Scientist: The target is a DUF1798 domain-containing protein, and the site is a mostly helical surface mixing hydrophobic and polar side chains.

Its sequence is: MDNQTLLEHTQNLRIWIEEAYKQYQKRKAEEEYPSYDFYTDIQPAVVTFDQKMEEWLTAAISFIEQAKPRYLHQEQLEAVKENGKEVVLQSYFGKQHAPRVKNLVESVVYTLNLLIEEIKKRS

The starting binder, a nanobody, is: DVQLVESGGGLVQAGGSLRLSCAASGFTLSKYDTYWGRQAPGKGREWVSGIFSVGSITAYASSVKGRFTISRDNAKNTLYLQMNNLKPEDTALYYCAKLDFGSRGALVYWGQGTQVTVSS

Backbone model:
Amino acid sequence: MDNQTLLEHTQNLRIWIEEAYKQYQKRKAEEEYPSYDFYTDIQPAVVTFDQKMEEWLTAAISFIEQAKPRYLHQEQLEAVKENGKEVVLQSYFGKQHAPRVKNLVESVVYTLNLLIEEIKKRS
Amino acid sequence: DVQLVESGGGLVQAGGSLRLSCAASGFTLSKYDTYWGRQAPGKGREWVSGIFSVGSITAYASSVKGRFTISRDNAKNTLYLQMNNLKPEDTALYYCAKLDFGSRGALVYWGQGTQVTVSS
């Protein structure tokens, strides 16, 4: 994956996380837990997210191994995978407290923004 | 080898309870998204409940919410489905499944299933 493609992927993941957070907030504010169909709604979304995340993570790790940025490390990228998936699942099913979900979103977005910055420096 | 073996099915009266087990081997259960599905005769597969690898998040189909509980015993590498207040429409072959991502996409592994029959 070249740097321009990684940049677009990283920006798209950030948008996905921010949209998932908005859906979480809306659902919590309305106290409505819609019924989802697993095979048409949940499975495609989870499968697609996990696939895009793995492709992104592999490319992002490869990028920082070559670029060697001072303040962006592999464990932060791996945390994006774990915390990002939790945010997406919380947007569908989650009953997690709002402060925790906000912290997950902020952590993910912060790391994605750092990577965007590092890629742009090298373009 | 990935293997999933369901057990605990049987014949039960409406309003009764059963606990299904899914013994997993060849992988660590808690590292993957896993779920229970069911298939009634002449019908498509229906997802029943899932437990996700992250956040200990559980989810349920609307038809079973409040009656069924999914759980996982990591020491035994076993997935469970506690089914309470069973109804005749719960009659189906119940199977557990593992969602696994490879280089080309998600792979789903299935058990052979355990039959649950609920009499009225």

Numbering runs sequentially along each chain. What are the outcomes based on?

Colleague: All the structures and effects on binding are computed by a model, not measured in a laboratory.

Scientist: The starting design is the current lead. The first round makes Phe52Val and Leu99Trp. Binder Phe52, in CDR2, rests on target Leu89 and Phe93, and binder Leu99, in CDR3, on target Val47. What happens?

Colleague: Predicted binding is much weaker, with no reliable placement of the nanobody. Valine may leave a gap, or tryptophan may crowd the interface.

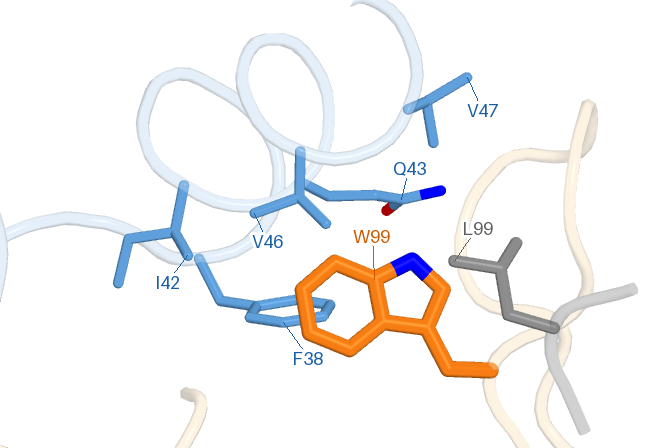
Leu99Trp, with the old side chain in gray and the new in orange, near target residues in blue, including Gln43 and Val47. Throughout, dashed lines are the polar contacts of just the one model drawn; only those that persist from model to model count as bonds in the text.

Scientist: What about Asp33Trp and Gly105Arg? Binder Asp33, in CDR1, forms a salt bridge with target Lys85 but lies near the target's like-charged Asp50. Gly105, in CDR3, grazes target Gln51.

Colleague: This comes out far behind in the prediction, with no dependable pose. Losing the bridge or adding bulk could be responsible.

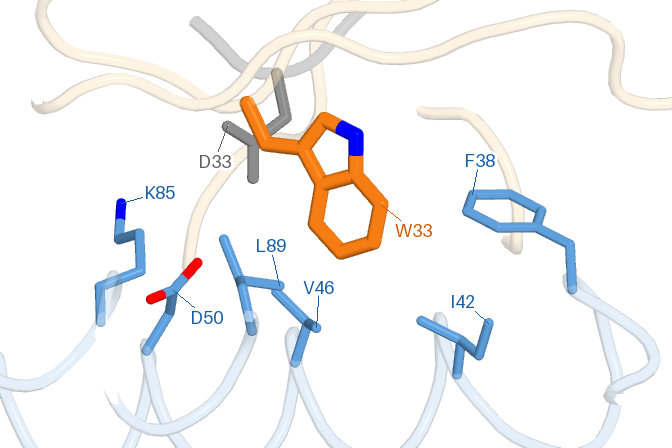
Asp33Trp near target Asp50, Lys85 and Leu89.

Scientist: And Asp33Gln with Phe52Met, changing that bridging residue and the ring against target Leu89 and Phe93?

Colleague: Modelled binding is far weaker, and the docking is uncertain. Glutamine lacks the charge and methionine the flat ring, and either may matter.

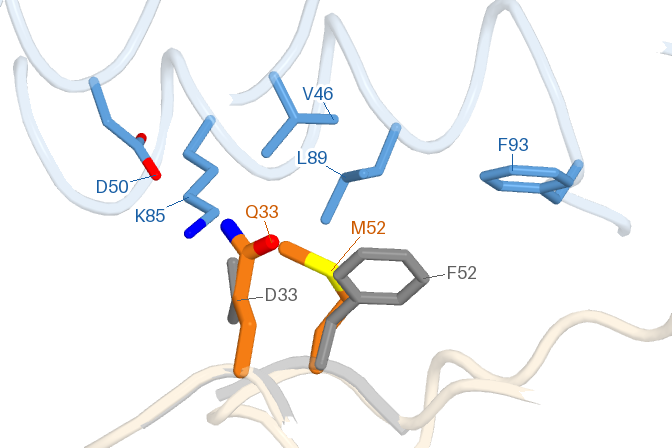
Asp33Gln and Phe52Met, overlaid on the earlier pose, with target Lys85, Leu89 and Phe93.

Scientist: Suppose the edits bring in small residues: Asp33Thr by target Lys85, and Gly105Ser by target Gln51?

Colleague: The pair falls far behind in the prediction and has no convincing placement. Perhaps threonine cannot replace the charge, or even serine is too much where glycine sits.

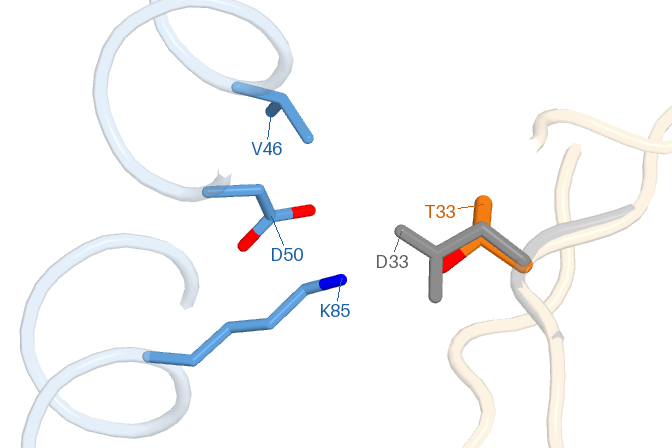
Asp33Thr, overlaid on the earlier pose, with target Asp50 and Lys85.

Scientist: Next are Tyr35Asp and Ser53Lys. Binder Tyr35 lies against target Phe38, while binder Ser53 brushes target Lys85.

Colleague: Expected binding is much weaker, without a trustworthy pose. Aspartate is probably a poor partner for an aromatic ring, and the two lysines may repel.

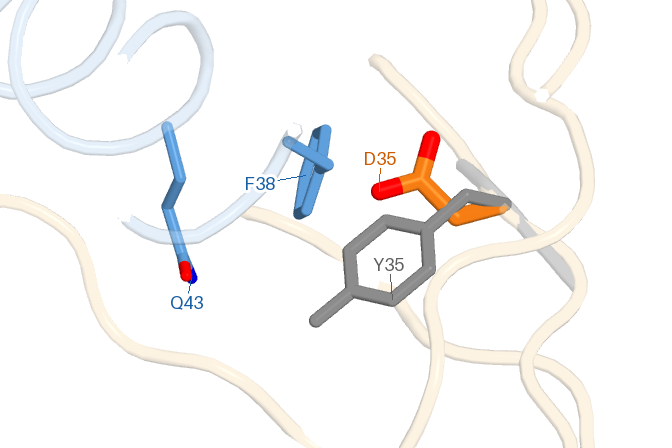
Tyr35Asp, overlaid on the earlier pose, with target Phe38 and Gln43.

Scientist: How about Val54Ile and Leu99Asp? Binder Val54 sits against target Lys85 and Glu86, and binder Leu99 against target Val47.

Colleague: They come out far behind in the prediction. No contacts can be trusted, though placing a charge against hydrophobic valine is plausibly costly.

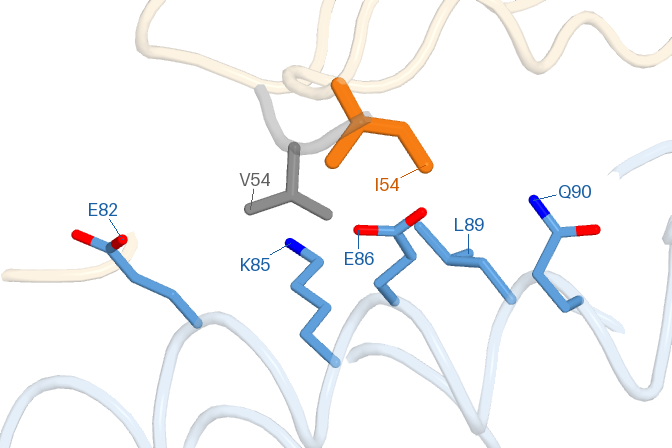
Val54Ile near target Glu82, Lys85 and Glu86.

Scientist: Asp33Glu and Leu99Val keep the charge facing target Lys85 and the hydrocarbon facing target Val47. How do they fare?

Colleague: Predicted binding is weaker, and the pose is unresolved. Reach and shape may count even when the chemistry is preserved.

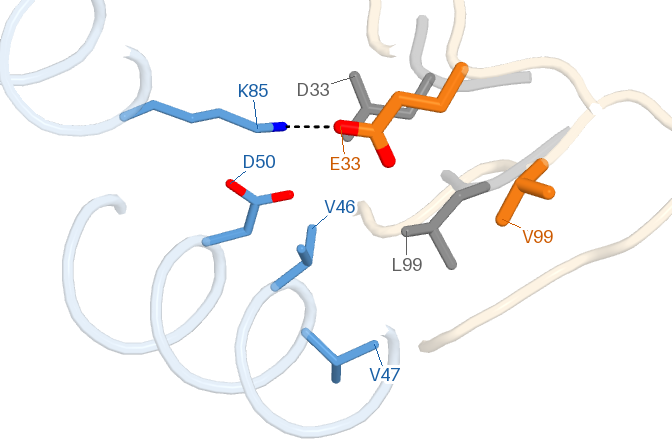
Asp33Glu and Leu99Val near target Val47, Asp50 and Lys85.

Scientist: Then Leu99Gly and Asp100Thr? One removes the side chain on target Val47, and the other replaces a residue with no consistent target contact.

Colleague: The prediction is about level, so the current lead stays. Neither new residue holds a contact, and the nanobody shifts. Binder Ala106 leaves target Val47, but binder Trp47 gains a backbone hydrogen bond to target Tyr39, and binder Phe52 and Val54 reach target Val46 and Leu89, respectively. These gains may offset the losses.

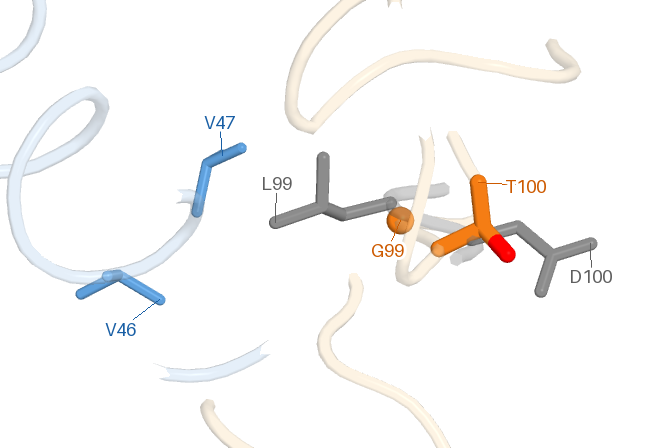
Leu99Gly and Asp100Thr near target Val46 and Val47.

Scientist: What do Asp33Lys and Ala59Val do? Binder Asp33 pairs with target Lys85, and binder Ala59 rests on target Phe93.

Colleague: They come out far behind in the prediction, leaving the nanobody's position in doubt. The reversed charge may repel target Lys85, or valine may be too large beside the ring.

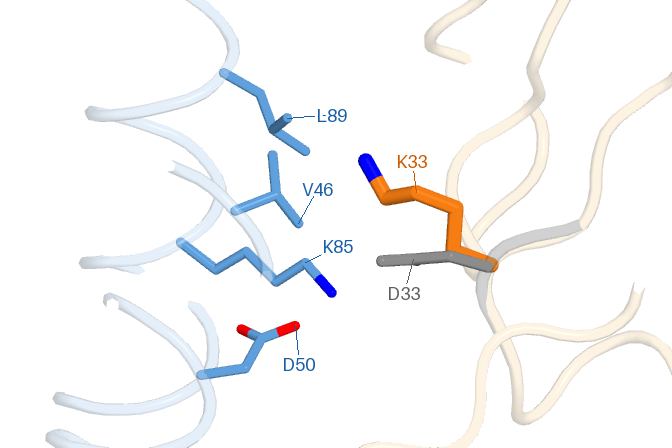
Asp33Lys, overlaid on the earlier pose, with target Asp50 and Lys85.

Scientist: What of Tyr35Phe and Phe101Leu? Binder Tyr35 meets target Phe38, and binder Phe101 covers target Val47 and Asp50.

Colleague: Predicted binding is essentially unchanged, and neither edit is kept. Binder Phe35 only skims target Tyr39, while binder Leu101 still meets target Asp50. The thinner contacts don't explain the tie.

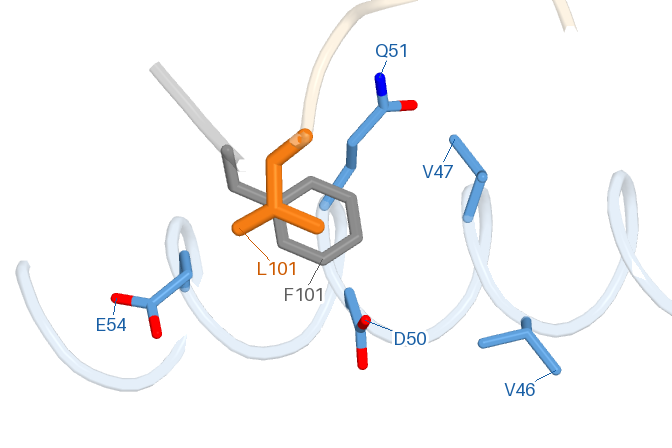
Phe101Leu near target Val47, Asp50 and Gln51.

Scientist: This round makes Ser53Asp and Leu99Gln, where serine lightly touches target Lys85 and leucine leans on target Val47.

Colleague: Predicted binding is much stronger, and this becomes the current lead. Binder Asp53 forms a salt bridge with target Lys85. Binder Gln99 still leans on target Val47, and also lies against and hydrogen-bonds to target Gln43. Its carbon stem and amide tip seem suited to this mixed patch, though either edit could supply the gain.

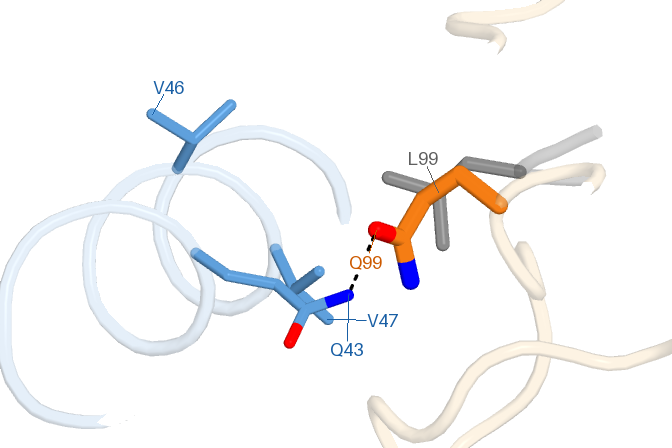
Leu99Gln near target Gln43, Val46 and Val47.

Scientist: From there, Gln99Ser and Arg104Ser? Binder Gln99 has those contacts, and Arg104 just reaches target Gln51.

Colleague: That comes out behind in the prediction. Binder Ser99 keeps the hydrogen bond to target Gln43 but loses the packing, and binder Ser104 has no lasting contact. The hydrogen bond alone may be insufficient.

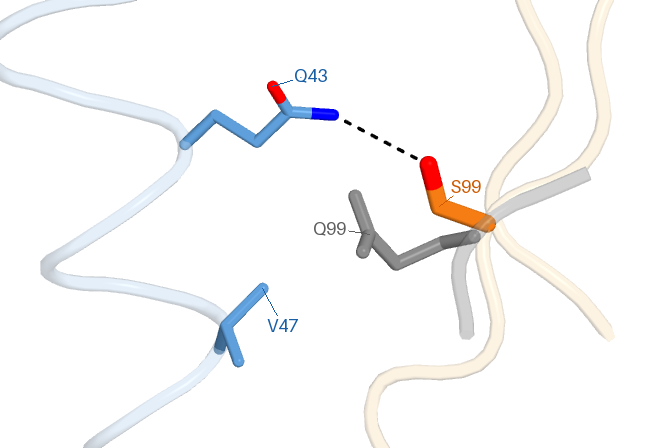
Gln99Ser near target Gln43 and Val47.

Scientist: And Thr58Asn with Gly105Arg? Binder Thr58 skims target Lys95, while binder Gly105 brushes target Val47 and Gln51.

Colleague: Modelled binding is far weaker. Neither new residue stays in touch with the target, although binder Tyr35 gains packing on target Tyr39 and a hydrogen bond to target Gln43, and binder Tyr95 hydrogen-bonds to target Tyr39. Those contacts don't account for the drop; the CDR3 loop may need glycine's flexibility.

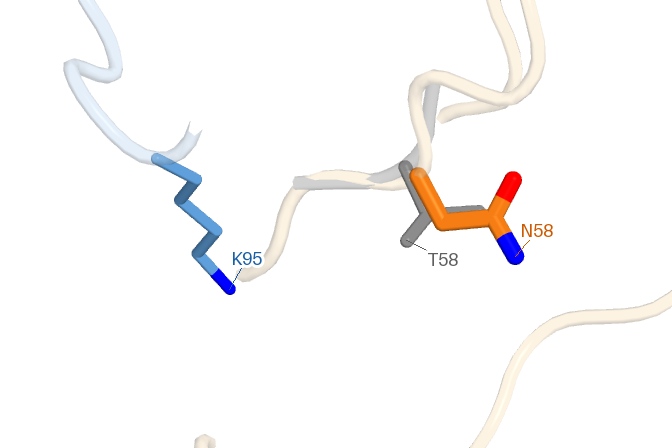
Thr58Asn near target Lys95.

Scientist: What about Asp53Ser and Val108Ile? The first restores serine where aspartate bridges to target Lys85, and binder Val108, in CDR3, has no regular target contact.

Colleague: This comes out ahead in the prediction and becomes the current lead. Binder Ser53 hydrogen-bonds to target Lys85. Binder Ile108 grazes target Gln43, and binder Tyr35 gains a hydrogen bond to that same glutamine. The extra salt bridge appears dispensable, which suggests that Gln99 matters more in the earlier gain, though no round isolates it.

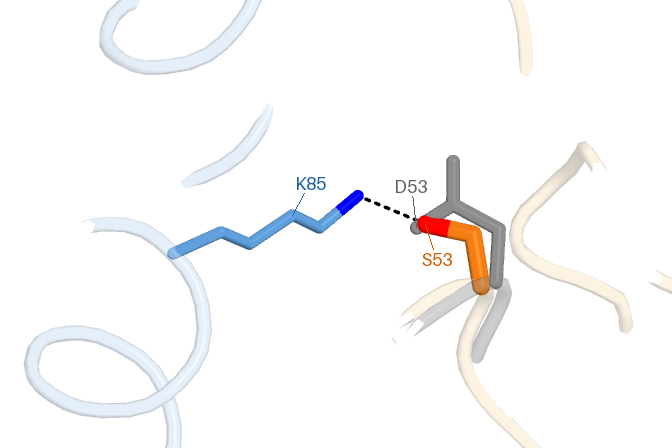
Asp53Ser near target Lys85.

Scientist: Now take Ile57Ser and Ile108Gln. Binder Ile57, in CDR2, lies across target Glu86 and Leu89, and binder Ile108 has that light touch on target Gln43.

Colleague: Predicted binding is much weaker. Neither replacement holds a contact, and the nanobody moves. Binder Phe101 comes off target Gln51 and Glu54, and binder Gly102 loses its backbone hydrogen bond to target Gln51. One or both isoleucines may help seat the whole interface.

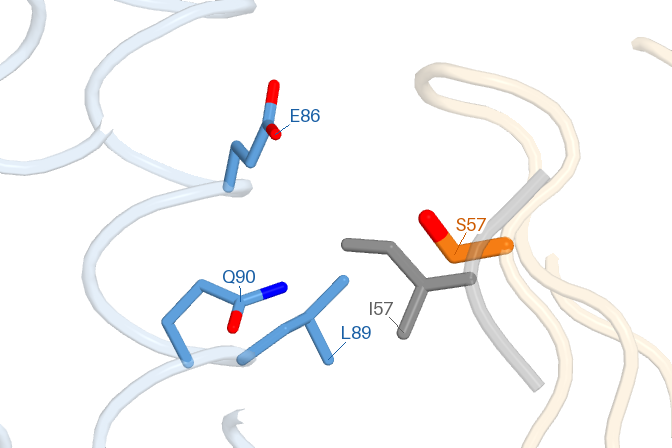
Ile57Ser near target Glu86, Leu89 and Gln90.

Scientist: How do Gln99Thr and Gly105Leu fare? The glutamine spans target Gln43 and Val47, and the glycine just meets target Val47 and Gln51.

Colleague: They land far behind in the prediction, and neither engages the target consistently. The hydrogen bonds from binder Tyr35 and Ser53 disappear, as does binder Phe101's contact with target Gln51. Binder Ile57 reaches target Gln90 and Phe93, and binder Trp47 gains a backbone hydrogen bond to target Tyr39, apparently without compensating. Threonine may be too short, or leucine may distort the loop.

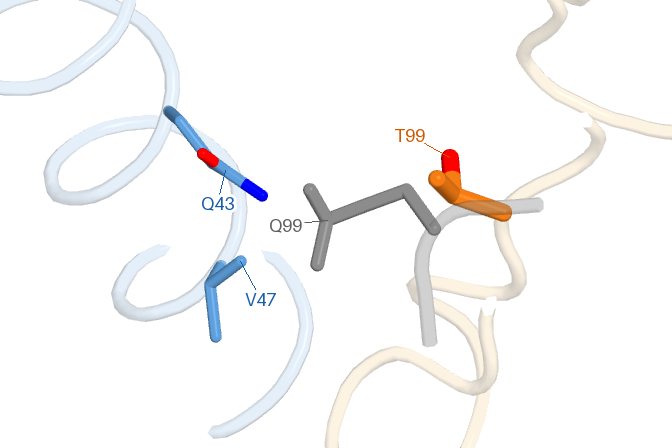
Gln99Thr near target Gln43 and Val47.

Scientist: And Ile57Met with Ser103Asn? Binder Ile57 sits on target Glu86 and Leu89, while binder Ser103 grazes target Gln51.

Colleague: Expected binding is far weaker, and no credible pose emerges. Flexible methionine might fit less well than branched isoleucine, but the asparagine could also be responsible.

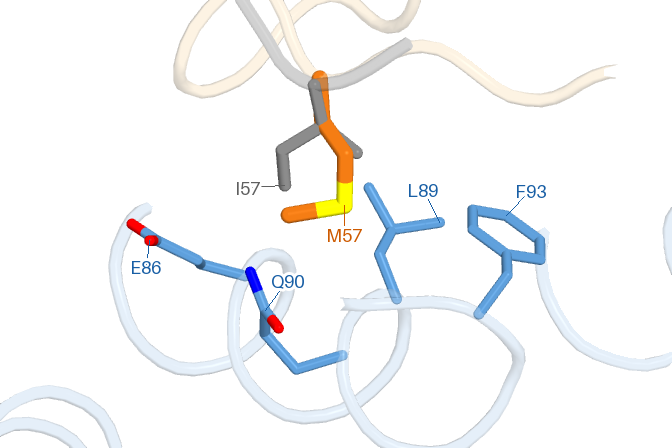
Ile57Met near target Glu86, Leu89, Gln90 and Phe93.

Scientist: What about Asp33Asn and Ile108Val, at the bridge to target Lys85 and the light contact with target Gln43?

Colleague: Predicted binding is much weaker, and the placement is unreliable. Asparagine keeps roughly aspartate's shape without its charge, pointing to the salt bridge, although the return to valine may contribute.

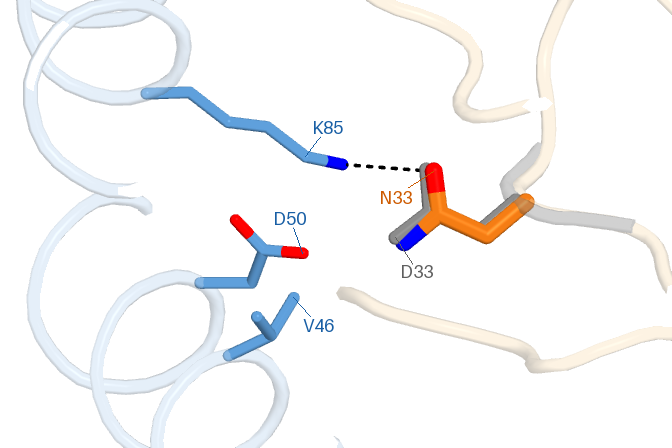
Asp33Asn near target Val46, Asp50 and Lys85.

Scientist: Which design is best overall?

Colleague: The current lead, which differs from the start by Leu99Gln and Val108Ile. Its predicted binding is much stronger than the starting design's, with moderate confidence in the modelled interface.

Its sequence is: DVQLVESGGGLVQAGGSLRLSCAASGFTLSKYDTYWGRQAPGKGREWVSGIFSVGSITAYASSVKGRFTISRDNAKNTLYLQMNNLKPEDTALYYCAKQDFGSRGALIYWGQGTQVTVSS

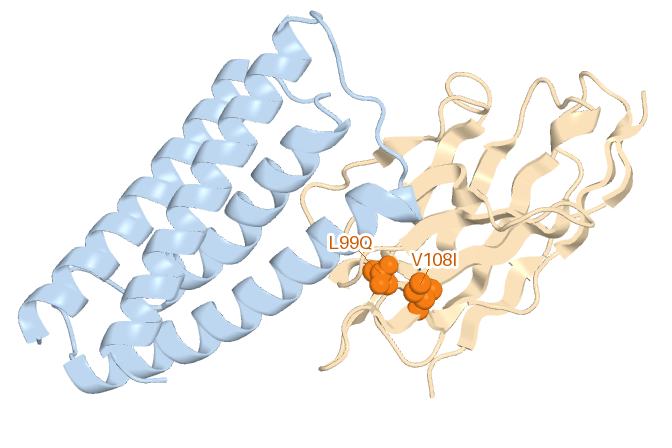
The whole final complex, with the target in pale blue, the binder in pale orange, and the Leu99Gln and Val108Ile side chains as orange spheres.

Scientist: So what does this target want from a binder?

Colleague: The predictions favor binder Gln99 spanning target Gln43 and Val47, with binder Tyr35 and Ile108 alongside, and binder Asp33 and Ser53 meeting target Lys85 with a short acid and a hydroxyl. They favor aromatic and hydrophobic cover too: binder Tyr35 and Trp47 on target Phe38 and Tyr39, and binder Phe52, Ile57 and Ala59 over target Leu89 and Phe93.

Because the edits come in pairs, individual blame is uncertain. Still, every variant replacing binder Asp33, Phe52, Ile57 or Gly105 falls behind, so the predictions favor keeping those, and avoiding a positive charge beside target Lys85 or a bulky or acidic residue at binder position 99.